Substitutions in a minibinder against a Flavobacteriaceae thioredoxin family protein

The target is a thioredoxin family protein from Flavobacteriaceae bacterium.

Target sequence: MARFGDLIDIEVPVLLEFYIEQDEISNTMYPVLKDVANALGKKAKVIKIDLEKNNKLAEALRIKGAPTLMIYKRGEMKWRQSGDEDANSLIDRLKDFCEN

Starting binder sequence: DGGFIDASQYDQFQPFFDRLAARIEDFFRERGITSDELSEDEQRDPNEVIREFLRENPEEFLALMELADELFQ

Here is the predicted structure of the unmutated complex.
Amino acid sequence: MARFGDLIDIEVPVLLEFYIEQDEISNTMYPVLKDVANALGKKAKVIKIDLEKNNKLAEALRIKGAPTLMIYKRGEMKWRQSGDEDANSLIDRLKDFCEN
Amino acid sequence: DGGFIDASQYDQFQPFFDRLAARIEDFFRERGITSDELSEDEQRDPNEVIREFLRENPEEFLALMELADELFQ
């Protein structure tokens, strides 16, 4: 019998972006996140979350605006930033957590 | 090519996010922290409280990974 956690690679960091659909800065992040996903492949997971459709979660996480970026690994928030970021900076951060 | 997902396009994420939000707010409430801004005698960084919640409730991150694994290429 396989244990549930044995089937999921929890060592893969997750990049989350909370976005607002009509926000111009959030919209610039789409190609950035695409580049991040292409560069890292299965070594990282990239998940977008609509802030307005998930306002309760955003308030619980104390998110004040969009875009907001977070990196999680093994149940821990490793990094959080309000505002956009470029693809190379995100790739470098995720690579650091892939090794640790 | 690597891909990414928009969780807002998949209905199965909504109940999870709603439950997660409620659990985090309960965690703050149990510690007497019910506001976005911590003022007066409260000196705790809200990000540190959120980190404590996730550390004490690792199943929440595992549940997110389970949902995401079904969708990634």

All structures and binding effects here are computed predictions, not experimental measurements.

Step 1 makes p.Asp6Glu/p.Phe28Tyr in the starting binder, the first parent. Binder strand residue Asp6 hydrogen-bonds to target Tyr19 and touches Lys48, while Phe28 in helix 1 rests on target Arg62. Once the pair is introduced, the predicted interaction stays about the same. Glu6 keeps the hydrogen bond but leaves target Lys48, and the Tyr28 hydroxyl bonds to the backbone of target Ala60. Gains and losses may cancel.

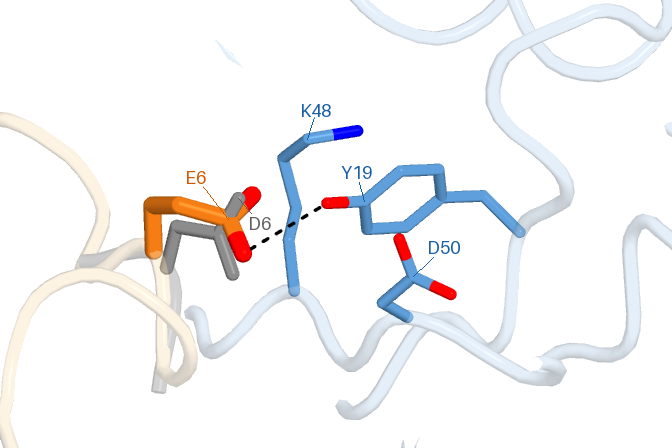
p.Asp6Glu near target Tyr19, Lys48 and Asp50, with the old side chain gray, the new one orange and target residues blue. Dashes in these pictures mark polar contacts in a single prediction; the text follows the consensus of the predictions, so the two can differ.

Step 2 is p.Ile5Trp/p.Arg51Phe. Binder Ile5 pairs its backbone with target Val46 and Lys48 and touches Ile47; Arg51 in helix 2 bonds to the backbone of target Met77. These substitutions yield a looser predicted binder. Trp5 keeps the same contacts, while Phe51 lies against target Glu76 and Met77 without the hydrogen bond. Either that loss or tryptophan's bulk could be responsible.

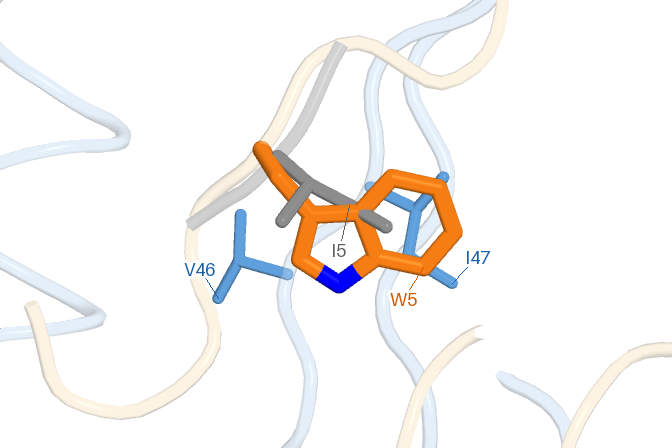
p.Ile5Trp beside target Val46 and Ile47.

Step 3 is p.Ala7Asp/p.Asn47Phe. Binder Ala7, just past the strand, shares a backbone hydrogen bond with target Lys48, and Asn47 in helix 2 touches target Met77 and bonds to Arg80. The variant shows a large loss of predicted affinity. It cannot be placed reliably on the target, so no new contacts explain the result.

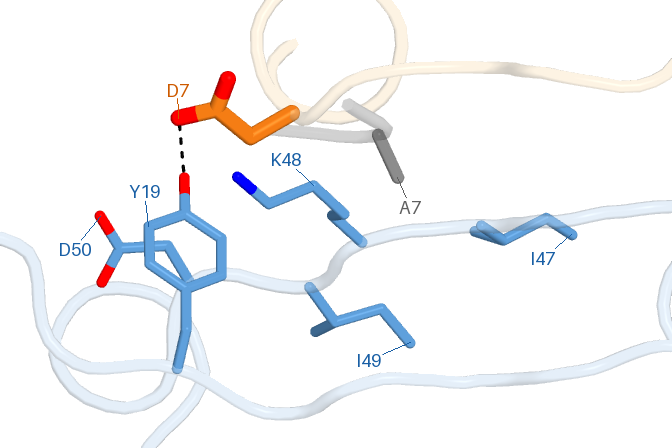
p.Ala7Asp with target Tyr19 and Ile47 through Asp50.

Step 4 is p.Phe4Leu/p.Phe17Tyr. Binder Phe4 sits among target Tyr30, Leu33, Lys34, Ala37, Val46 and Lys48, and Phe17 in helix 1 covers target Ile49, Asn54 and Leu57. The computed verdict is a large loss. Leu4 no longer reaches target Ala37, and although Tyr17 keeps its neighbors, binder Gln14 loses its bond to target Asn54. An underfilled pocket and a poorly accommodated hydroxyl are both plausible causes.

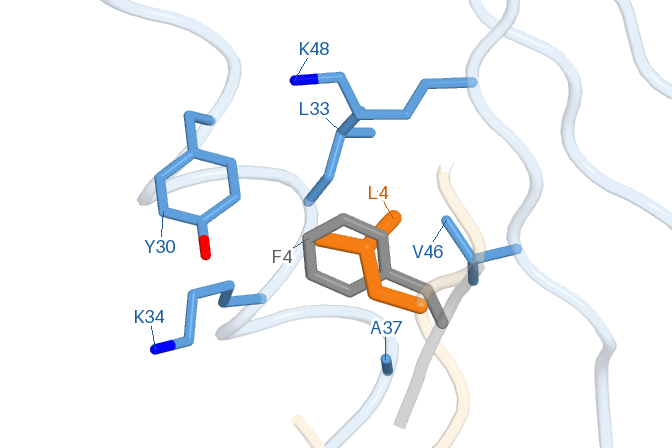
p.Phe4Leu among target Tyr30, Leu33, Lys34, Ala37, Val46 and Lys48.

Step 5 is p.Arg55Tyr/p.Leu62Met. Binder Arg55 in helix 2 forms a salt bridge with target Glu76, and Leu62 in helix 3 touches the target's Phe4 and Ile8. Relative to the parent, the modelled association is essentially unchanged. Tyr55 only grazes target Gly75 and Met62 has no stable partner, suggesting that the old contacts are dispensable.

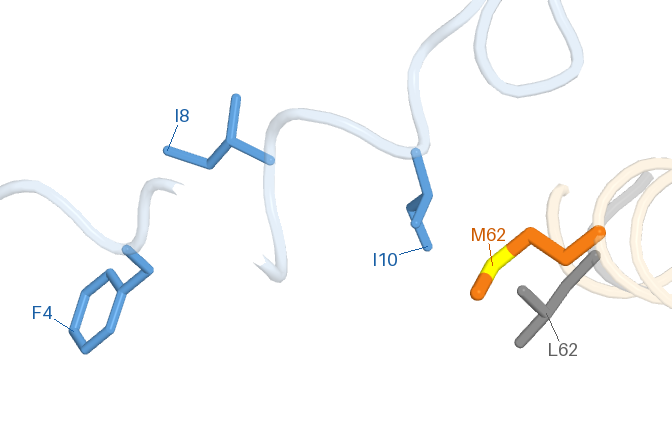
p.Leu62Met near target Phe4, Ile8 and Ile10.

Step 6 is p.Phe17Tyr/p.Leu54Tyr. Binder Phe17 covers target Ile49, Asn54 and Leu57, and Leu54 in helix 2 meets target Tyr72. With both tyrosines in place, the predicted interaction weakens sharply, and no dependable binding geometry emerges. Both variants carrying Tyr17 fare badly, which casts suspicion on its hydroxyl without isolating it.

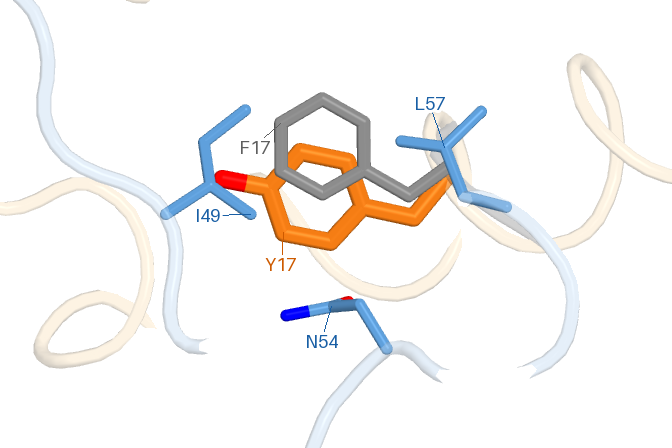
p.Phe17Tyr with target Ile49, Asn54 and Leu57.

Step 7 is p.Ser8Trp/p.Gln14Asn. Binder loop residue Ser8 hydrogen-bonds to the backbone of target Asp50, and Gln14 in helix 1 bonds to target Asn54. The pair yields a far looser predicted binder. Trp8 lies against target Tyr19, Asp50 and Lys53, while the shorter Asn14 scarcely reaches target Asn54. The added packing apparently cannot replace the lost hydrogen bonds.

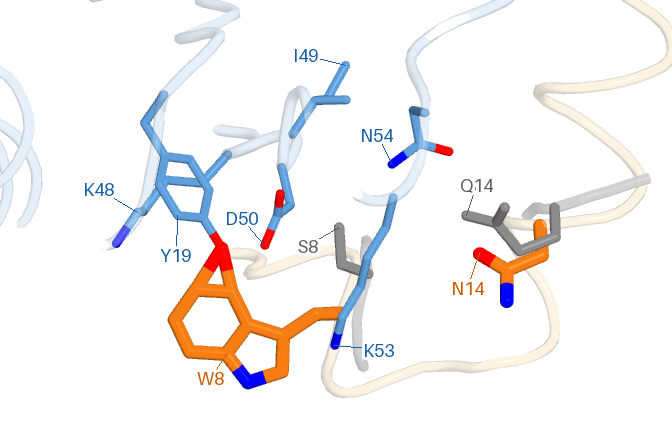
p.Ser8Trp/p.Gln14Asn near target Tyr19, Asp50, Lys53 and Asn54.

Step 8 is p.Asn47Asp/p.Glu66Asp. Binder Asn47 touches target Met77 and bonds to Arg80, and Glu66 in helix 3 touches target Phe4 and Ile8. Predicted affinity is roughly at parity with the parent. Asp47 forms a salt bridge with target Arg80, and Asp66 keeps only target Phe4. One small polar partner for the arginine seems about as good as another.

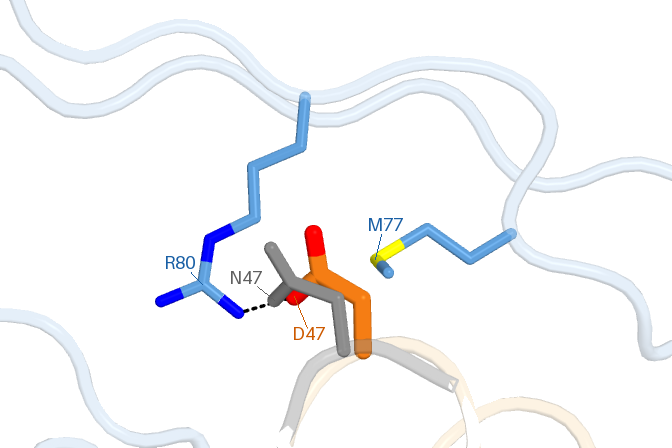
p.Asn47Asp beside target Met77 and Arg80.

Step 9 is p.Ala7Ile/p.Glu66Ser. Binder Ala7 pairs its backbone with target Lys48, and Glu66 lies against target Phe4 and Ile8. The computed verdict is neutral. Ile7 keeps the backbone bond and adds packing against target Ile47 and Ile49, while Ser66 retains target Ile8. Binder Ile5 loses target Ile47, so packing may simply be redistributed.

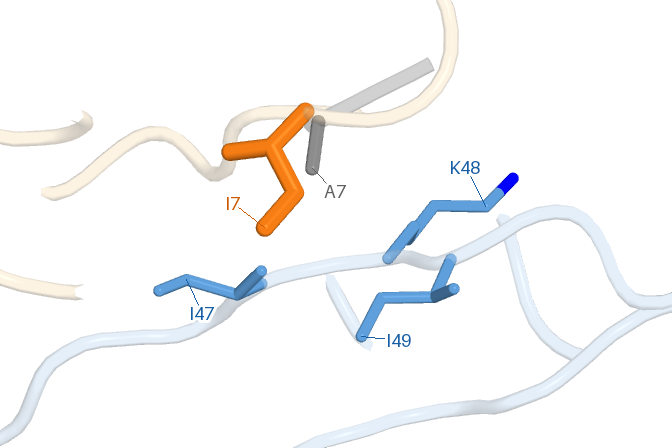
p.Ala7Ile with target Ile47, Lys48 and Ile49.

Step 10 is p.Asp1Asn/p.Glu70Asp. The binder's terminal Asp1 forms a salt bridge with target Lys34, while Glu70 in helix 3 has no lasting target contact. Relative to the parent, the predicted association strengthens, and this variant becomes the parent. Neither new residue holds the target, but binder Gly3 gains a backbone bond to target Val46. Longer strand pairing may help, though the same bond appears in steps 2 and 5 without a gain.

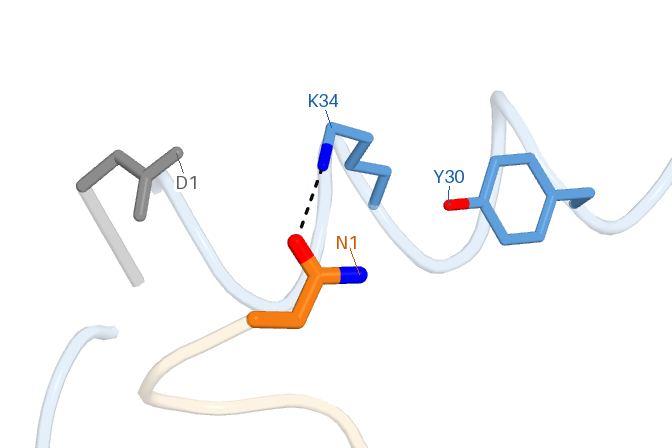
p.Asp1Asn near target Tyr30 and Lys34, with the old binder overlaid on the new pose.

Step 11 is p.Phe61Lys/p.Asp69Ser, both in helix 3. Binder Phe61 contacts target Val14, Tyr72, Arg74 and Gly75; Asp69 pairs with target Lys45 but lies near the like-charged target Asp9. Once both are replaced, the predicted interaction weakens. Lys61 keeps target Gly75 and forms a salt bridge with Glu76, while Ser69 merely brushes target Asp6. The new charge pair probably fails to repay the lost ring packing and the old salt bridge.

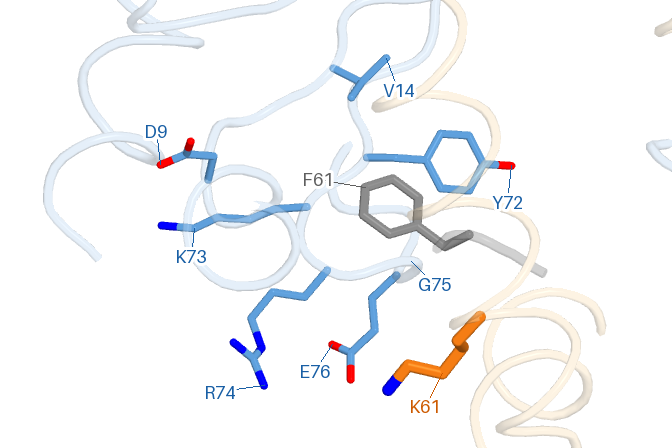
p.Phe61Lys with target Val14, Tyr72, Arg74, Gly75 and Glu76.

Step 12 is p.Ile5Trp/p.Asp69Pro. Binder Ile5 pairs with the target strand and touches its Ile47, and Asp69 bridges to target Lys45. The substitutions yield a much looser binder in the prediction. Trp5 keeps only its backbone bonds, and Pro69 makes no persistent contact. Proline may also distort helix 3, although tryptophan could share the blame.

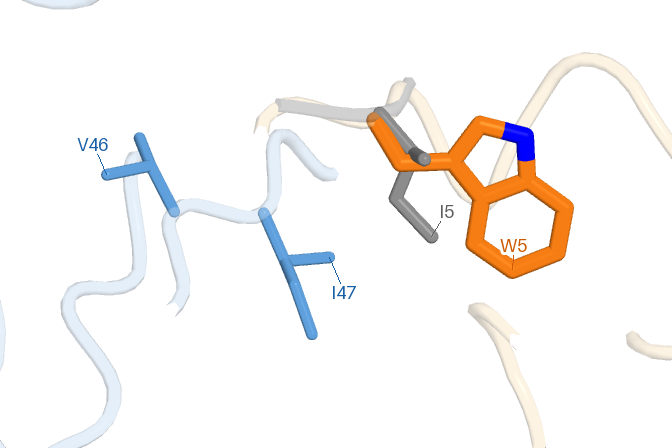
p.Ile5Trp alongside target Val46 and Ile47.

Step 13 is p.Ser8Phe/p.Glu66Arg. Binder Ser8 bonds to the backbone of target Asp50, and Glu66 has no regular target partner in this parent. The variant loses predicted affinity. Phe8 touches only target Lys53, and Arg66 remains unengaged. As in step 7, an aromatic ring may be a poor exchange for serine's hydrogen bond.

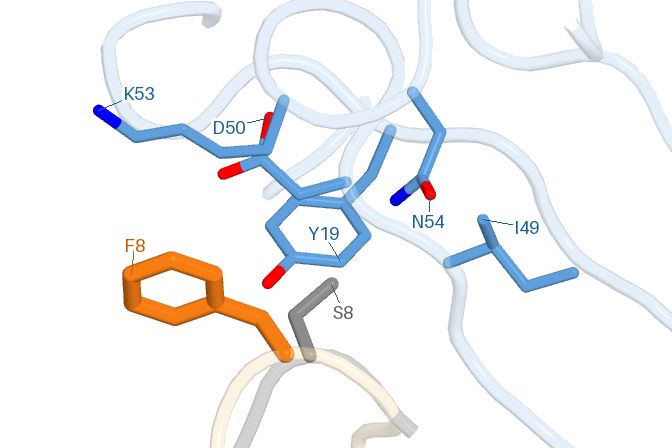
p.Ser8Phe near target Tyr19, Asp50 and Lys53.

Step 14 is p.Ile5Leu/p.Ser35Glu. Binder Ile5 bonds to target Val46 and Lys48 and touches Ile47, while loop residue Ser35 has no consistent target contact. The computed verdict is a gain, and both substitutions pass into the parent. Leu5 keeps the backbone bonds without touching target Ile47, Glu35 stays free, and binder Asp69 loses its salt bridge. These contacts do not explain the improvement.

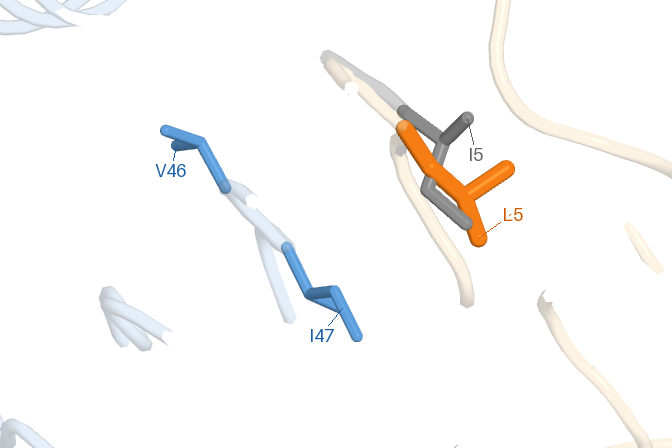
p.Ile5Leu beside target Val46 and Ile47.

Step 15 is p.Asp6Lys/p.Phe61Leu. Binder Asp6 engages target Tyr19 and Lys48, and Phe61 covers target Val14, Tyr72 and Gly75. Against the parent, the modelled association is far weaker, and the binder's position becomes uncertain. Repulsion between the new lysine and target Lys48 is one possible cause, but the two substitutions are not separated.

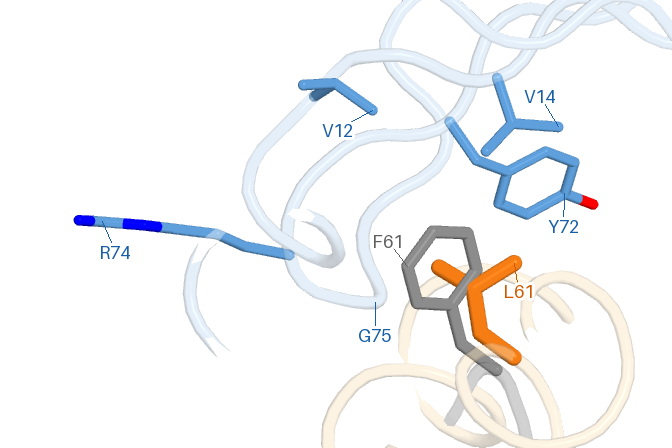
p.Phe61Leu with target Val14, Tyr72 and Gly75.

Step 16 is p.Arg51Asn/p.Phe72Tyr. Binder Arg51 bonds to the backbone of target Met77, and Phe72, near the chain's end, rests on target Lys45 and Ile47. With these substitutions introduced, the predicted interaction weakens. Asn51 preserves the bond, while Tyr72 gives up target Ile47 and bonds to the backbone of Val46. Binder Ile24 and Leu64 also lose hydrophobic contacts, which may outweigh the polar gains.

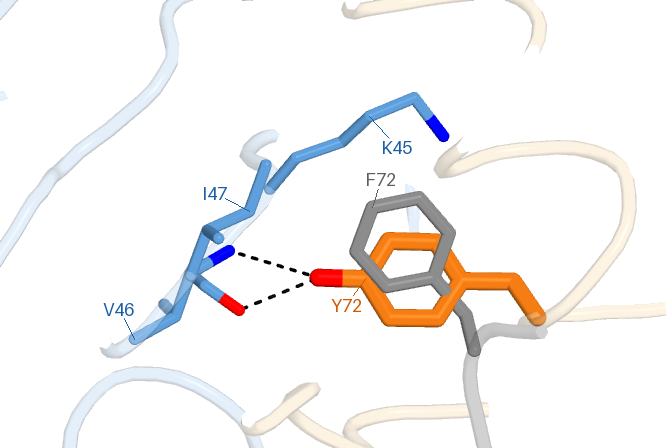
p.Phe72Tyr near target Lys45, Val46 and Ile47.

Step 17 is p.Ala21Ile/p.Phe61Gln. Binder Ala21 in helix 1 fits against target Lys56 and Leu57, and Phe61 against target Val14, Tyr72 and Gly75. The result is a far looser predicted binder. The pose shifts, both new residues only skim the target, and binder Glu25 loses its salt bridge to target Arg62. Isoleucine may be too large for the gap between the helices, and glutamine too polar for its patch.

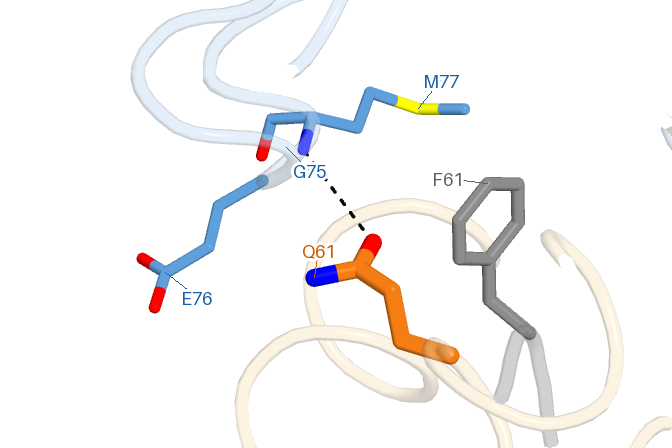
p.Phe61Gln near target Gly75, Glu76 and Met77, with the old binder overlaid on the new pose.

Step 18 is p.Leu54Phe/p.Phe61Val. Binder Leu54 and Phe61 both touch target Tyr72, and Phe61 also reaches target Val14 and Gly75. The variant gains predicted affinity and becomes the parent. Phe54 spans target Leu61, Tyr72 and Met77, while Val61 retains target Tyr72 and Gly75. The new ring plausibly fills this hydrophobic patch better, perhaps with valine making room, but neither substitution is tested alone.

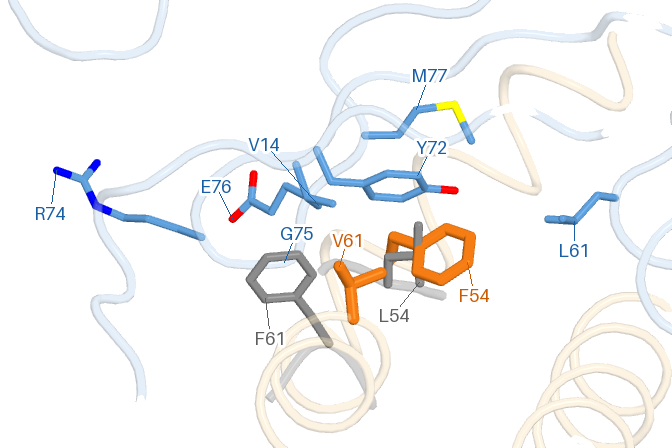
p.Leu54Phe/p.Phe61Val among target Val14, Leu61, Tyr72, Gly75 and Met77.

Step 19 is p.Tyr10Val/p.Thr34Pro, at two binder loop positions with no sustained target contact. The computed verdict is a loss. Val10 lightly brushes target Ile47, Lys48 and Ile49, and Pro34 stays unengaged. Binder Phe54 loses target Met77 and binder Phe72 loses target Ile47, suggesting an indirect effect through the binder's shape.

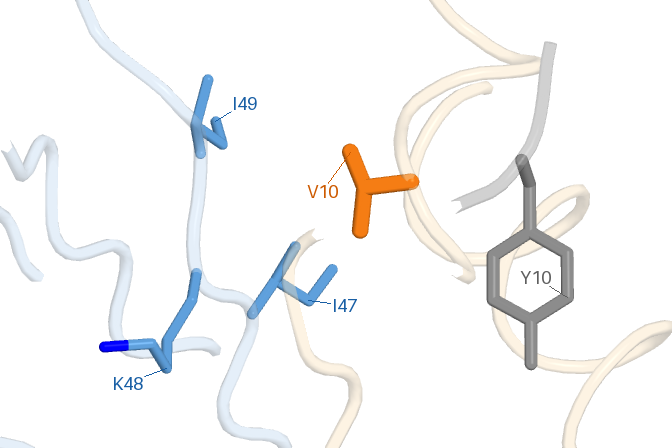
p.Tyr10Val near target Ile47, Lys48 and Ile49, with the old binder overlaid on the new pose.

The best design is the variant from step 18, which carries p.Asp1Asn/p.Ile5Leu/p.Ser35Glu/p.Leu54Phe/p.Phe61Val/p.Glu70Asp. It is predicted to bind far better than the starting design, and its interface is modelled with confidence.

Final binder sequence: NGGFLDASQYDQFQPFFDRLAARIEDFFRERGITEDELSEDEQRDPNEVIREFFRENPEEVLALMELADDLFQ

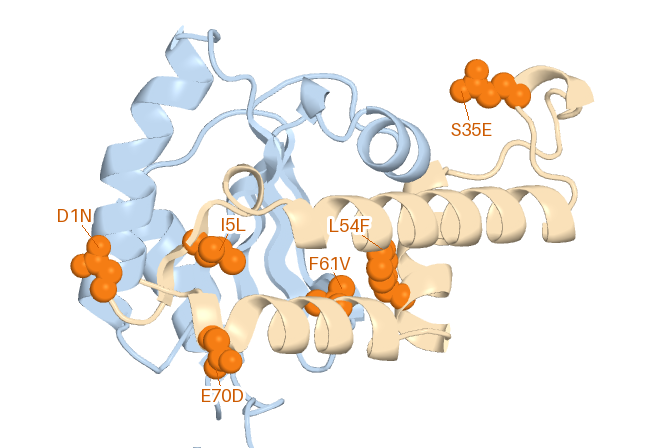
The final complex, with the target pale blue, the binder pale orange and side chains that differ from the start as orange spheres.

The predictions favor a binder whose residues 3 to 7 pair, backbone to backbone, with target Val46 and Lys48. Along that stretch they favor phenylalanine at 4 for the pocket around target Leu33 and Ala37, leucine over tryptophan at 5, and an acidic residue at 6 facing target Tyr19. In helix 1, the favored design keeps Gln14 long enough to reach target Asn54, Phe17 and a small Ala21 against target Leu57, and Glu25 paired with target Arg62. Around target Tyr72, hydrophobic side chains do best, particularly binder Phe54 combined with Val61. Binder position 47 accepts asparagine or aspartate opposite target Arg80, and Leu64, Met65 and Phe72 add nonpolar cover around target Val14, Lys45 and Ile47.

The predictions disfavor variants with aromatics at binder position 8, tyrosine at 17, bulk at 21, lysine at 6, polar side chains at 61, or proline at 34 or 69. Every substitution is tested with a partner, so each of these preferences is an inference. Overall, they favor preserving strand pairing and close hydrophobic fit over adding a salt bridge or hydrogen bond at their expense.